# Side-chain edits in a minibinder for phosphoglycolate phosphatase

Target, bacterial phosphoglycolate phosphatase: MIILFDLDGTLIDSTDAILESFHHSFSKHKHDKRKDEEIKALIGYPLDIMFENLGIDEEEVWDMVATYKEHYREISTQKTELLKNAREAVLLAKEFATLGIVTTKTARYSKELMEYFDLMKHFEVLIGREDVQNPKPHAEPILKALEKMDVKNREIWMIGDTKLDIIAAKNANVNSIGVLSGYEDLKSLKEFTNVIFNDVLEATIYLQSRKK

Starting binder: QINISPSERPVMMEALDRMKLRVLAALLENKKRGDEGDDGDEEEREAYADFLAAVYFSLQRMRIALVENAEREQ

Predicted starting complex, target first:
Amino acid sequence: MIILFDLDGTLIDSTDAILESFHHSFSKHKHDKRKDEEIKALIGYPLDIMFENLGIDEEEVWDMVATYKEHYREISTQKTELLKNAREAVLLAKEFATLGIVTTKTARYSKELMEYFDLMKHFEVLIGREDVQNPKPHAEPILKALEKMDVKNREIWMIGDTKLDIIAAKNANVNSIGVLSGYEDLKSLKEFTNVIFNDVLEATIYLQSRKK
Amino acid sequence: QINISPSERPVMMEALDRMKLRVLAALLENKKRGDEGDDGDEEEREAYADFLAAVYFSLQRMRIALVENAEREQ
């Protein structure tokens, strides 16, 4: 069995680091502050798409992304925590499955965070934003992770907290699980999947019960 | 239609959460019995696992409905 995990809202809580970095970038580029709720509703999308949906013109987006990343890197490890049960879920999953990470977060920062939590060693692959042309909900990030894994005769599952994870899994023709630990509105998530657990540990217990 | 009082909702949420955890534990126990070499009942164990998963997802739908009901009242 192969299990692919999202990061933000699935294994980690980076909300404070993300919000602070968006506010820093808006302030630095002399734009009006956005509401926290507006920013949080977009977590899971690539940064450029997040800035565009927050009303930033295409010509400024990449400058604001650069300012965001510069600040984010300074604060990310101090302002990111593992979600409840995330460590236990990874340690349990490693006993019966091969693990990977598929995230829209910058791969370098994602790797640094997972090393900081002492969990990176349990994952065979990490696919982040710079590893793909087409991020989630496109199939490419999932397919690129699977190219680096032994997939023969194995069930493949994508676990995430947003519709982007569910749609990406469908586009890649792999199974998916939604979790309620993250950013997707409950009413929205249930429109895309009926396989929903409270958190990643419950999802992992379910998958362990299915292993042949 | 079932009306659920504000004082009943926390109790029902706790009961559903406990029932879901017990269903997950039963799934793991059923898996253990299969792994320990009980060859005669494999199809029955698989059918029981499917039933237990369906029970879990039904309980989750009920929990989601309780959350949505609370949001409408506020």

All structures and binding changes here come from computed predictions of each mutant's interface, not from measurements.

## Flanking contacts on both helices

For the I64A mutant, predicted binding improves. On binder helix 2, I64 rests against target L186, which alanine only grazes. The binder shifts, and its L27 gains contacts with target I205, Y206 and S209, while its K20, L24 and L28 give up others. The benefit may come from this repositioning. I64A becomes the running best.

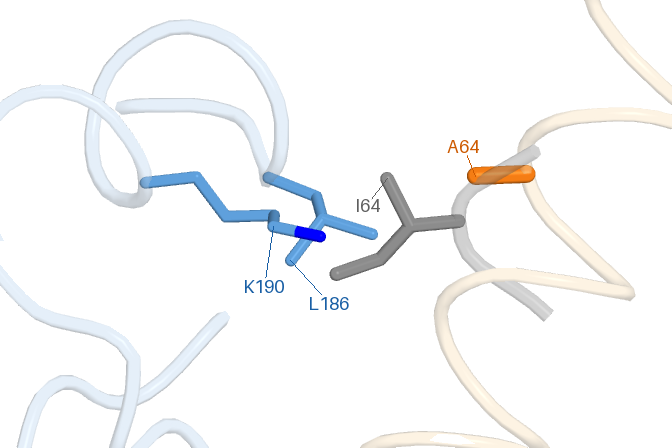
I64A is shown with the old side chain in gray, the new one in orange, and target L186 and K190 in blue. Dashes in these pictures mark polar contacts in a single prediction; some don't hold up in repeat predictions, and the text doesn't count them.

Introduce K20M and what you get is a decline in predicted binding. Lysine and methionine at this helix 1 position both scarcely reach target N198, so local contacts do not explain the result. Elsewhere, binder L27 loses its newly gained contacts. K20 stays.

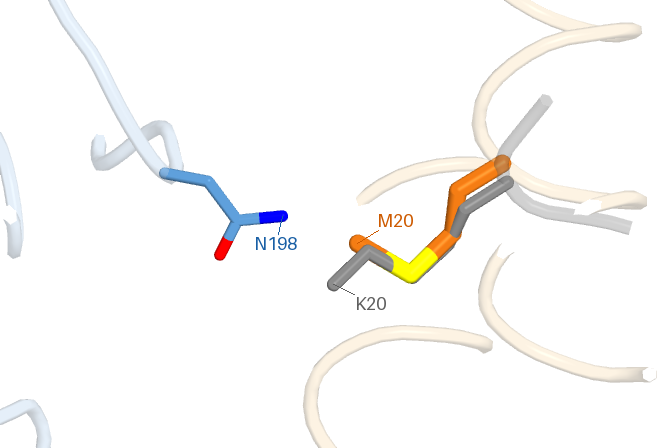
K20M is shown beside target N198.

## The aromatic pair on helix 2

According to the prediction, the F57M mutant binds about as well as the running best. F57 lies against target V195, I196 and F197; methionine keeps I196 and reaches L186 and N194 instead. Another hydrophobic side chain can apparently serve here, but the edit is not carried forward.

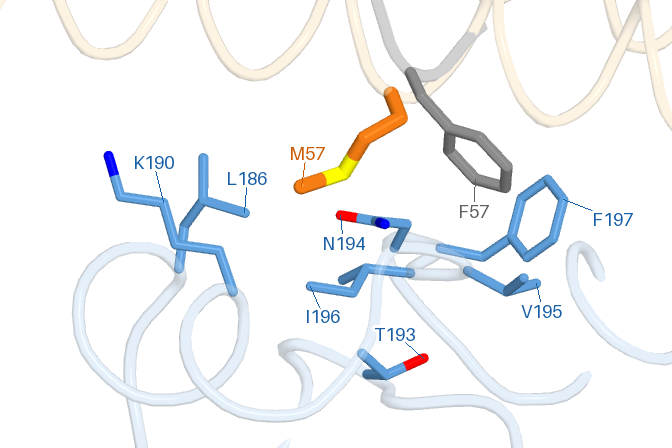
F57M is shown among target L186, K190 and T193 through F197.

For binding to the target, Y56K is predicted to be very harmful. The tyrosine presses against target F197 and E202 and hydrogen-bonds to E202 and the N198 backbone. With lysine, the binder cannot be placed reliably, suggesting that a positive charge near E202 cannot replace the ring and its hydroxyl. Y56 stays.

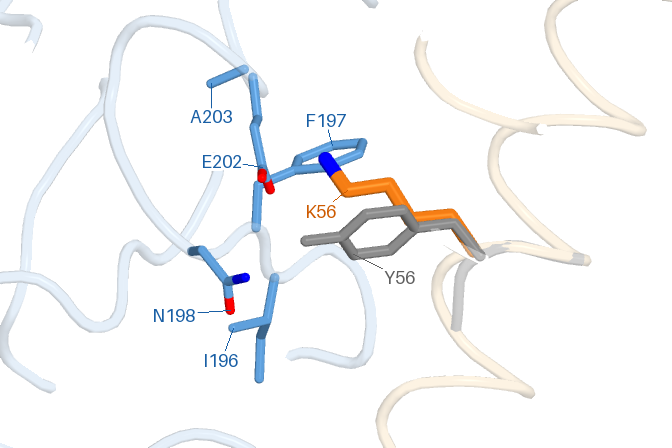
Y56K is laid onto the earlier design's pose, beside target I196, F197, N198, E202 and A203.

## Along the target's C-terminal helix and the preceding loop

A change is made to the binder: K31A. The predicted outcome is better binding. On helix 1, K31 contacts target Q208, whereas alanine sits against both Q208 and S209. A short, helix-favoring side chain may fit more snugly here. K31A joins I64A in the running best.

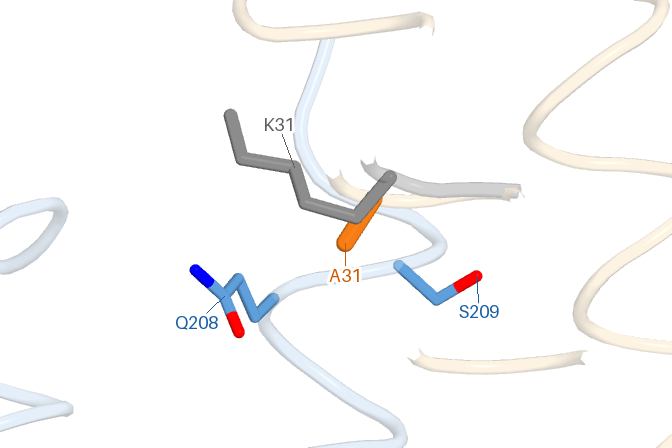
K31A is shown with target Q208 and S209.

For the Y56A mutant, predicted binding deteriorates sharply, and no dependable pose emerges. A methyl group offers neither the ring that meets target F197 nor the hydroxyl available to N198 and E202, which probably explains the loss. The tyrosine is retained.

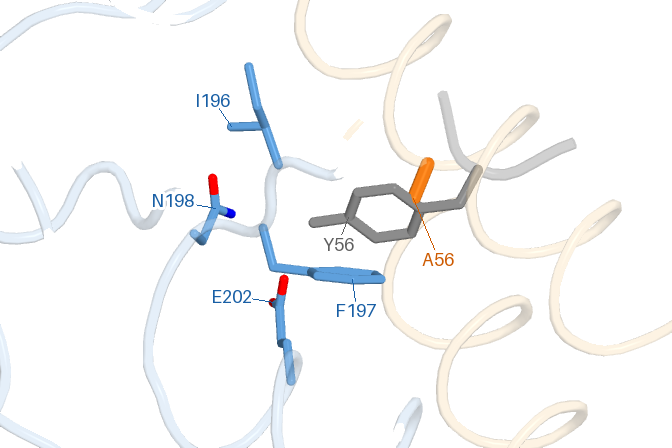
Y56A is shown with target I196, F197, N198 and E202.

Introduce A49L and the modelled binding declines. On helix 2, A49 nestles against target S209 and R210. Leucine also reaches target Y206, but binder L27 loses its contact there, and binder L27 and N30 lose hydrogen bonds to target S209. The added bulk may push helix 1 out of place. A49 stays.

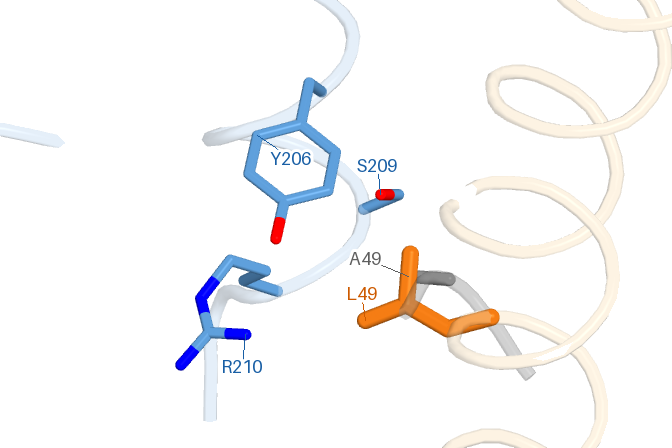
A49L is shown against target Y206, S209 and R210.

According to the prediction, the F57R mutant binds far worse than the running best. The phenylalanine covers target V195, I196 and F197, whereas with arginine the binder's placement is uncertain. Since methionine is tolerated, the likely problem is a charge on this hydrophobic patch. F57 is kept.

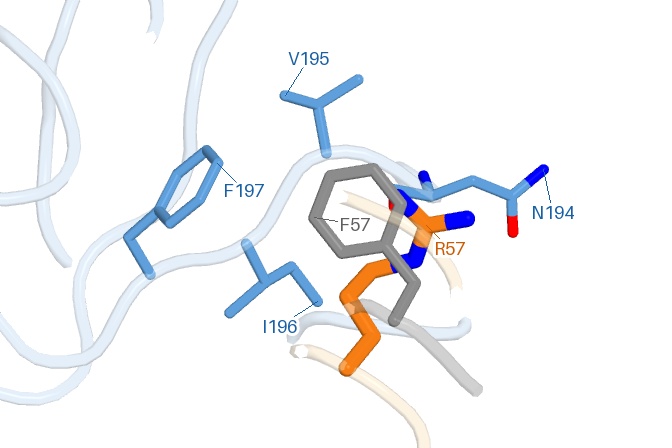
F57R is shown beside target N194, V195, I196 and F197.

For binding to the target, A49K is computed to be severely harmful. Alanine's close fit against target S209 and R210 gives way to a complex with no reliable arrangement. Like leucine, lysine may be too large, and it may also repel target R210. The edit is dropped.

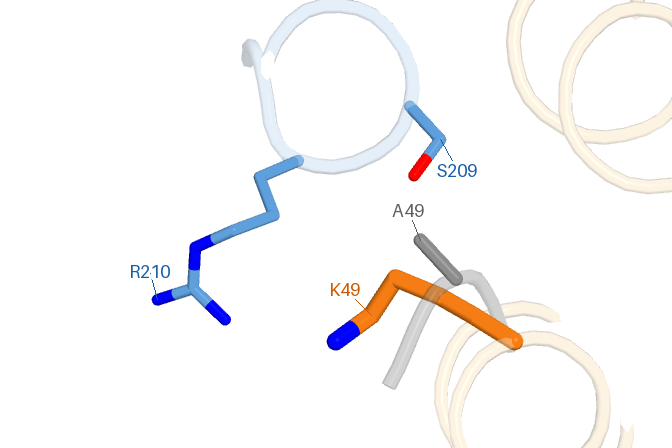
A49K is shown with target S209 and R210.

The binder receives the edit L24E, and the expected outcome is a large decline in binding. On helix 1, L24 leans on target E202. Glutamate keeps that contact but brings negative charges together, a plausible source of repulsion. Binder F57 also trades target V195 and F197 for L186 and K190. L24 stays.

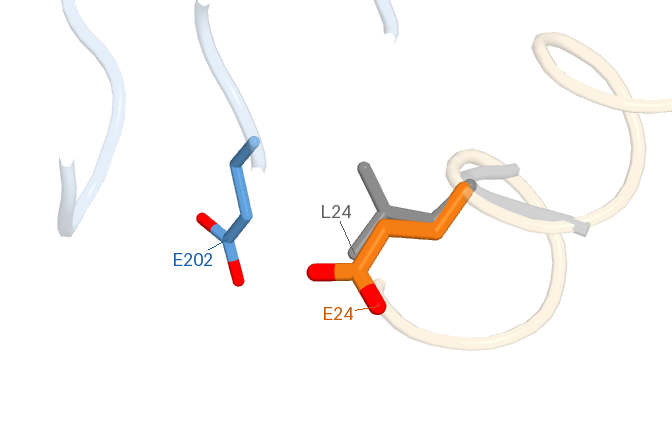
L24E is shown next to target E202.

For the R45E mutant, predicted binding falls steeply. On helix 2, R45 only brushes target S209, and glutamate makes no consistent target contact, so direct interactions do not account for so large an effect. Binder L27 and L28 lose contacts with the target helix, hinting at an indirect disturbance. R45 is retained.

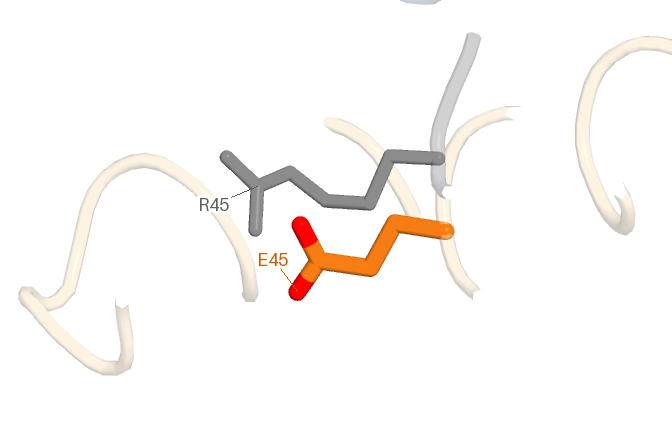
R45E is shown with no target residue near enough to draw.

Introduce L24F and you get weaker predicted binding. Leucine touches target E202, while the larger ring also reaches F197 and I205, and binder D35 gains a salt bridge to target K211. These gains do not explain the decline; more contact need not mean a better fit. The running best keeps L24.

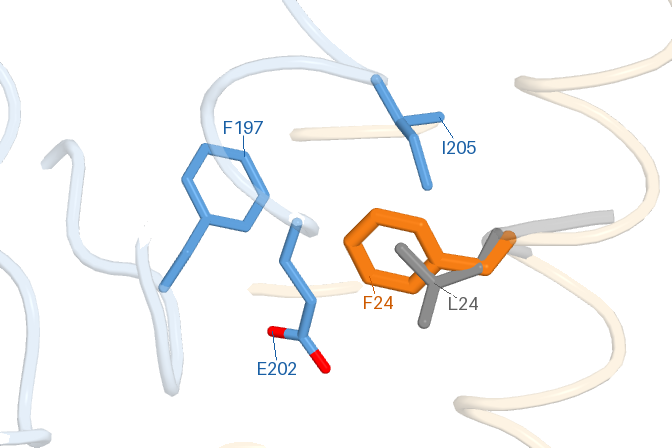
L24F is shown among target F197, E202 and I205.

According to the prediction, the E46L mutant binds better than the running best. On helix 2, E46 forms salt bridges with target R210 and K212 but also lies near the negatively charged target E155. Leucine gives up the bridges and still rests on R210. Relief of repulsion may outweigh that loss, perhaps helped by a new salt bridge from binder D35 to target K211. E46L is carried forward with I64A and K31A.

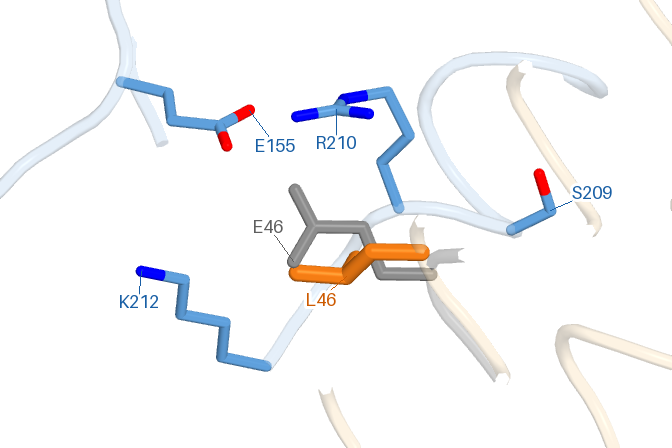
E46L is shown with target E155, S209, R210 and K212.

## Helix 2 beside target F197 and L186

For binding to the target, Q60Y is predicted to be harmful. Q60 lies against target I196 and hydrogen-bonds to its backbone. Tyrosine instead contacts target L180 and L186 and bonds to N198. These interactions apparently fail to replace the amide's hold on the loop backbone, and Q60 stays.

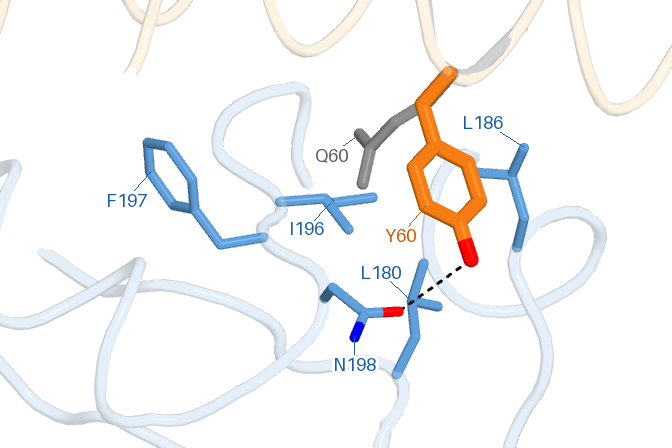
Q60Y is shown among target L180, L186, I196, F197 and N198.

The edit Y56S is made, and the computed outcome is a decline in binding. Serine still touches target F197 but lacks tyrosine's hydrogen bonds to N198 and E202, probably because it is too short. The penalty is milder than for lysine or alanine, although those edits are made in different backgrounds. Y56 is kept.

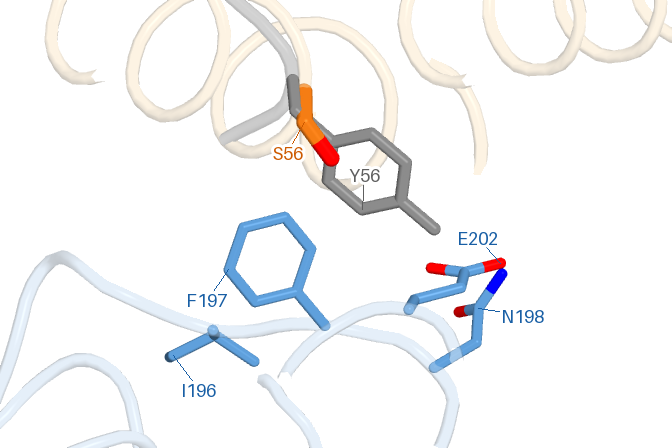
Y56S is shown beside target I196, F197, N198 and E202.

For the A64Y mutant, predicted binding persists essentially unchanged. Alanine hardly reaches target L186, whereas tyrosine lies against L186 and K187. There seems to be room for a large residue, so size alone is unlikely to explain the effect of I64A. The running best keeps A64.

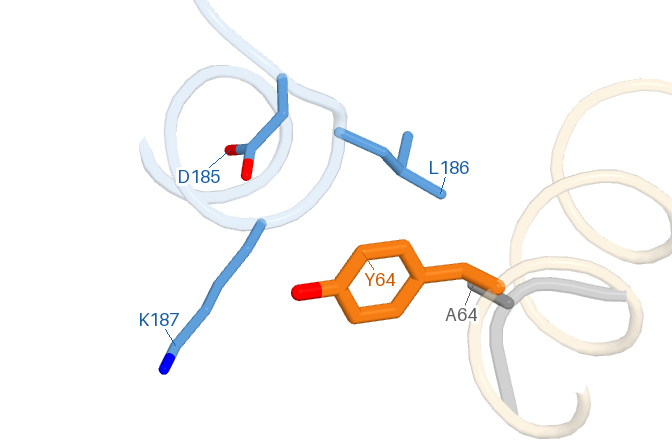
A64Y is shown with target D185, L186 and K187.

## The whole interface

The best design overall combines I64A, K31A and E46L. Its interface is modelled with confidence, and it is predicted to bind far better than the starting binder.

Final binder: QINISPSERPVMMEALDRMKLRVLAALLENAKRGDEGDDGDEEERLAYADFLAAVYFSLQRMRAALVENAEREQ

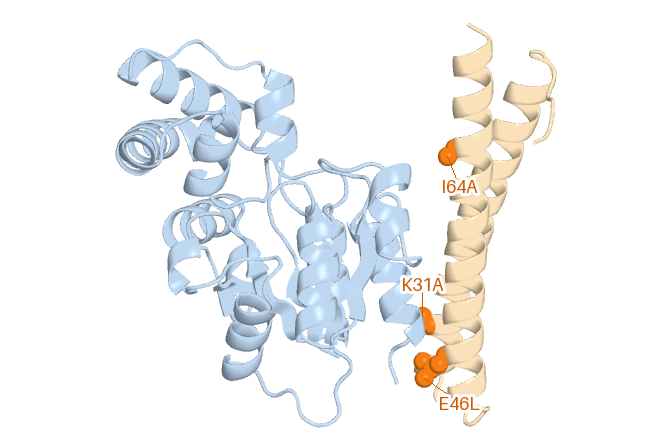
The whole final complex is shown with the target in pale blue, the binder in pale orange and side chains that differ from the start as orange spheres.

The predictions favor a binder whose helix 2 holds the target loop around I196 to N198. That calls for tyrosine at binder position 56 to pack and hydrogen-bond, phenylalanine or methionine at 57 for hydrophobic contact, and glutamine at 60 to reach the target backbone. Against the target's C-terminal helix, they favor leucine at binder positions 24 and 46 and alanine at 31 and 49. Binder L27, L28 and D50 also contact this helix, though no mutant tests them. Binder position 64 accepts alanine or tyrosine, while K20 and R45 are best retained despite their sparse contacts.

The predictions disfavor acidic side chains near target E202 or E155, positive charge at binder positions 49 or 57, extra bulk at 24, 49 or 60, and every tested replacement of binder Y56.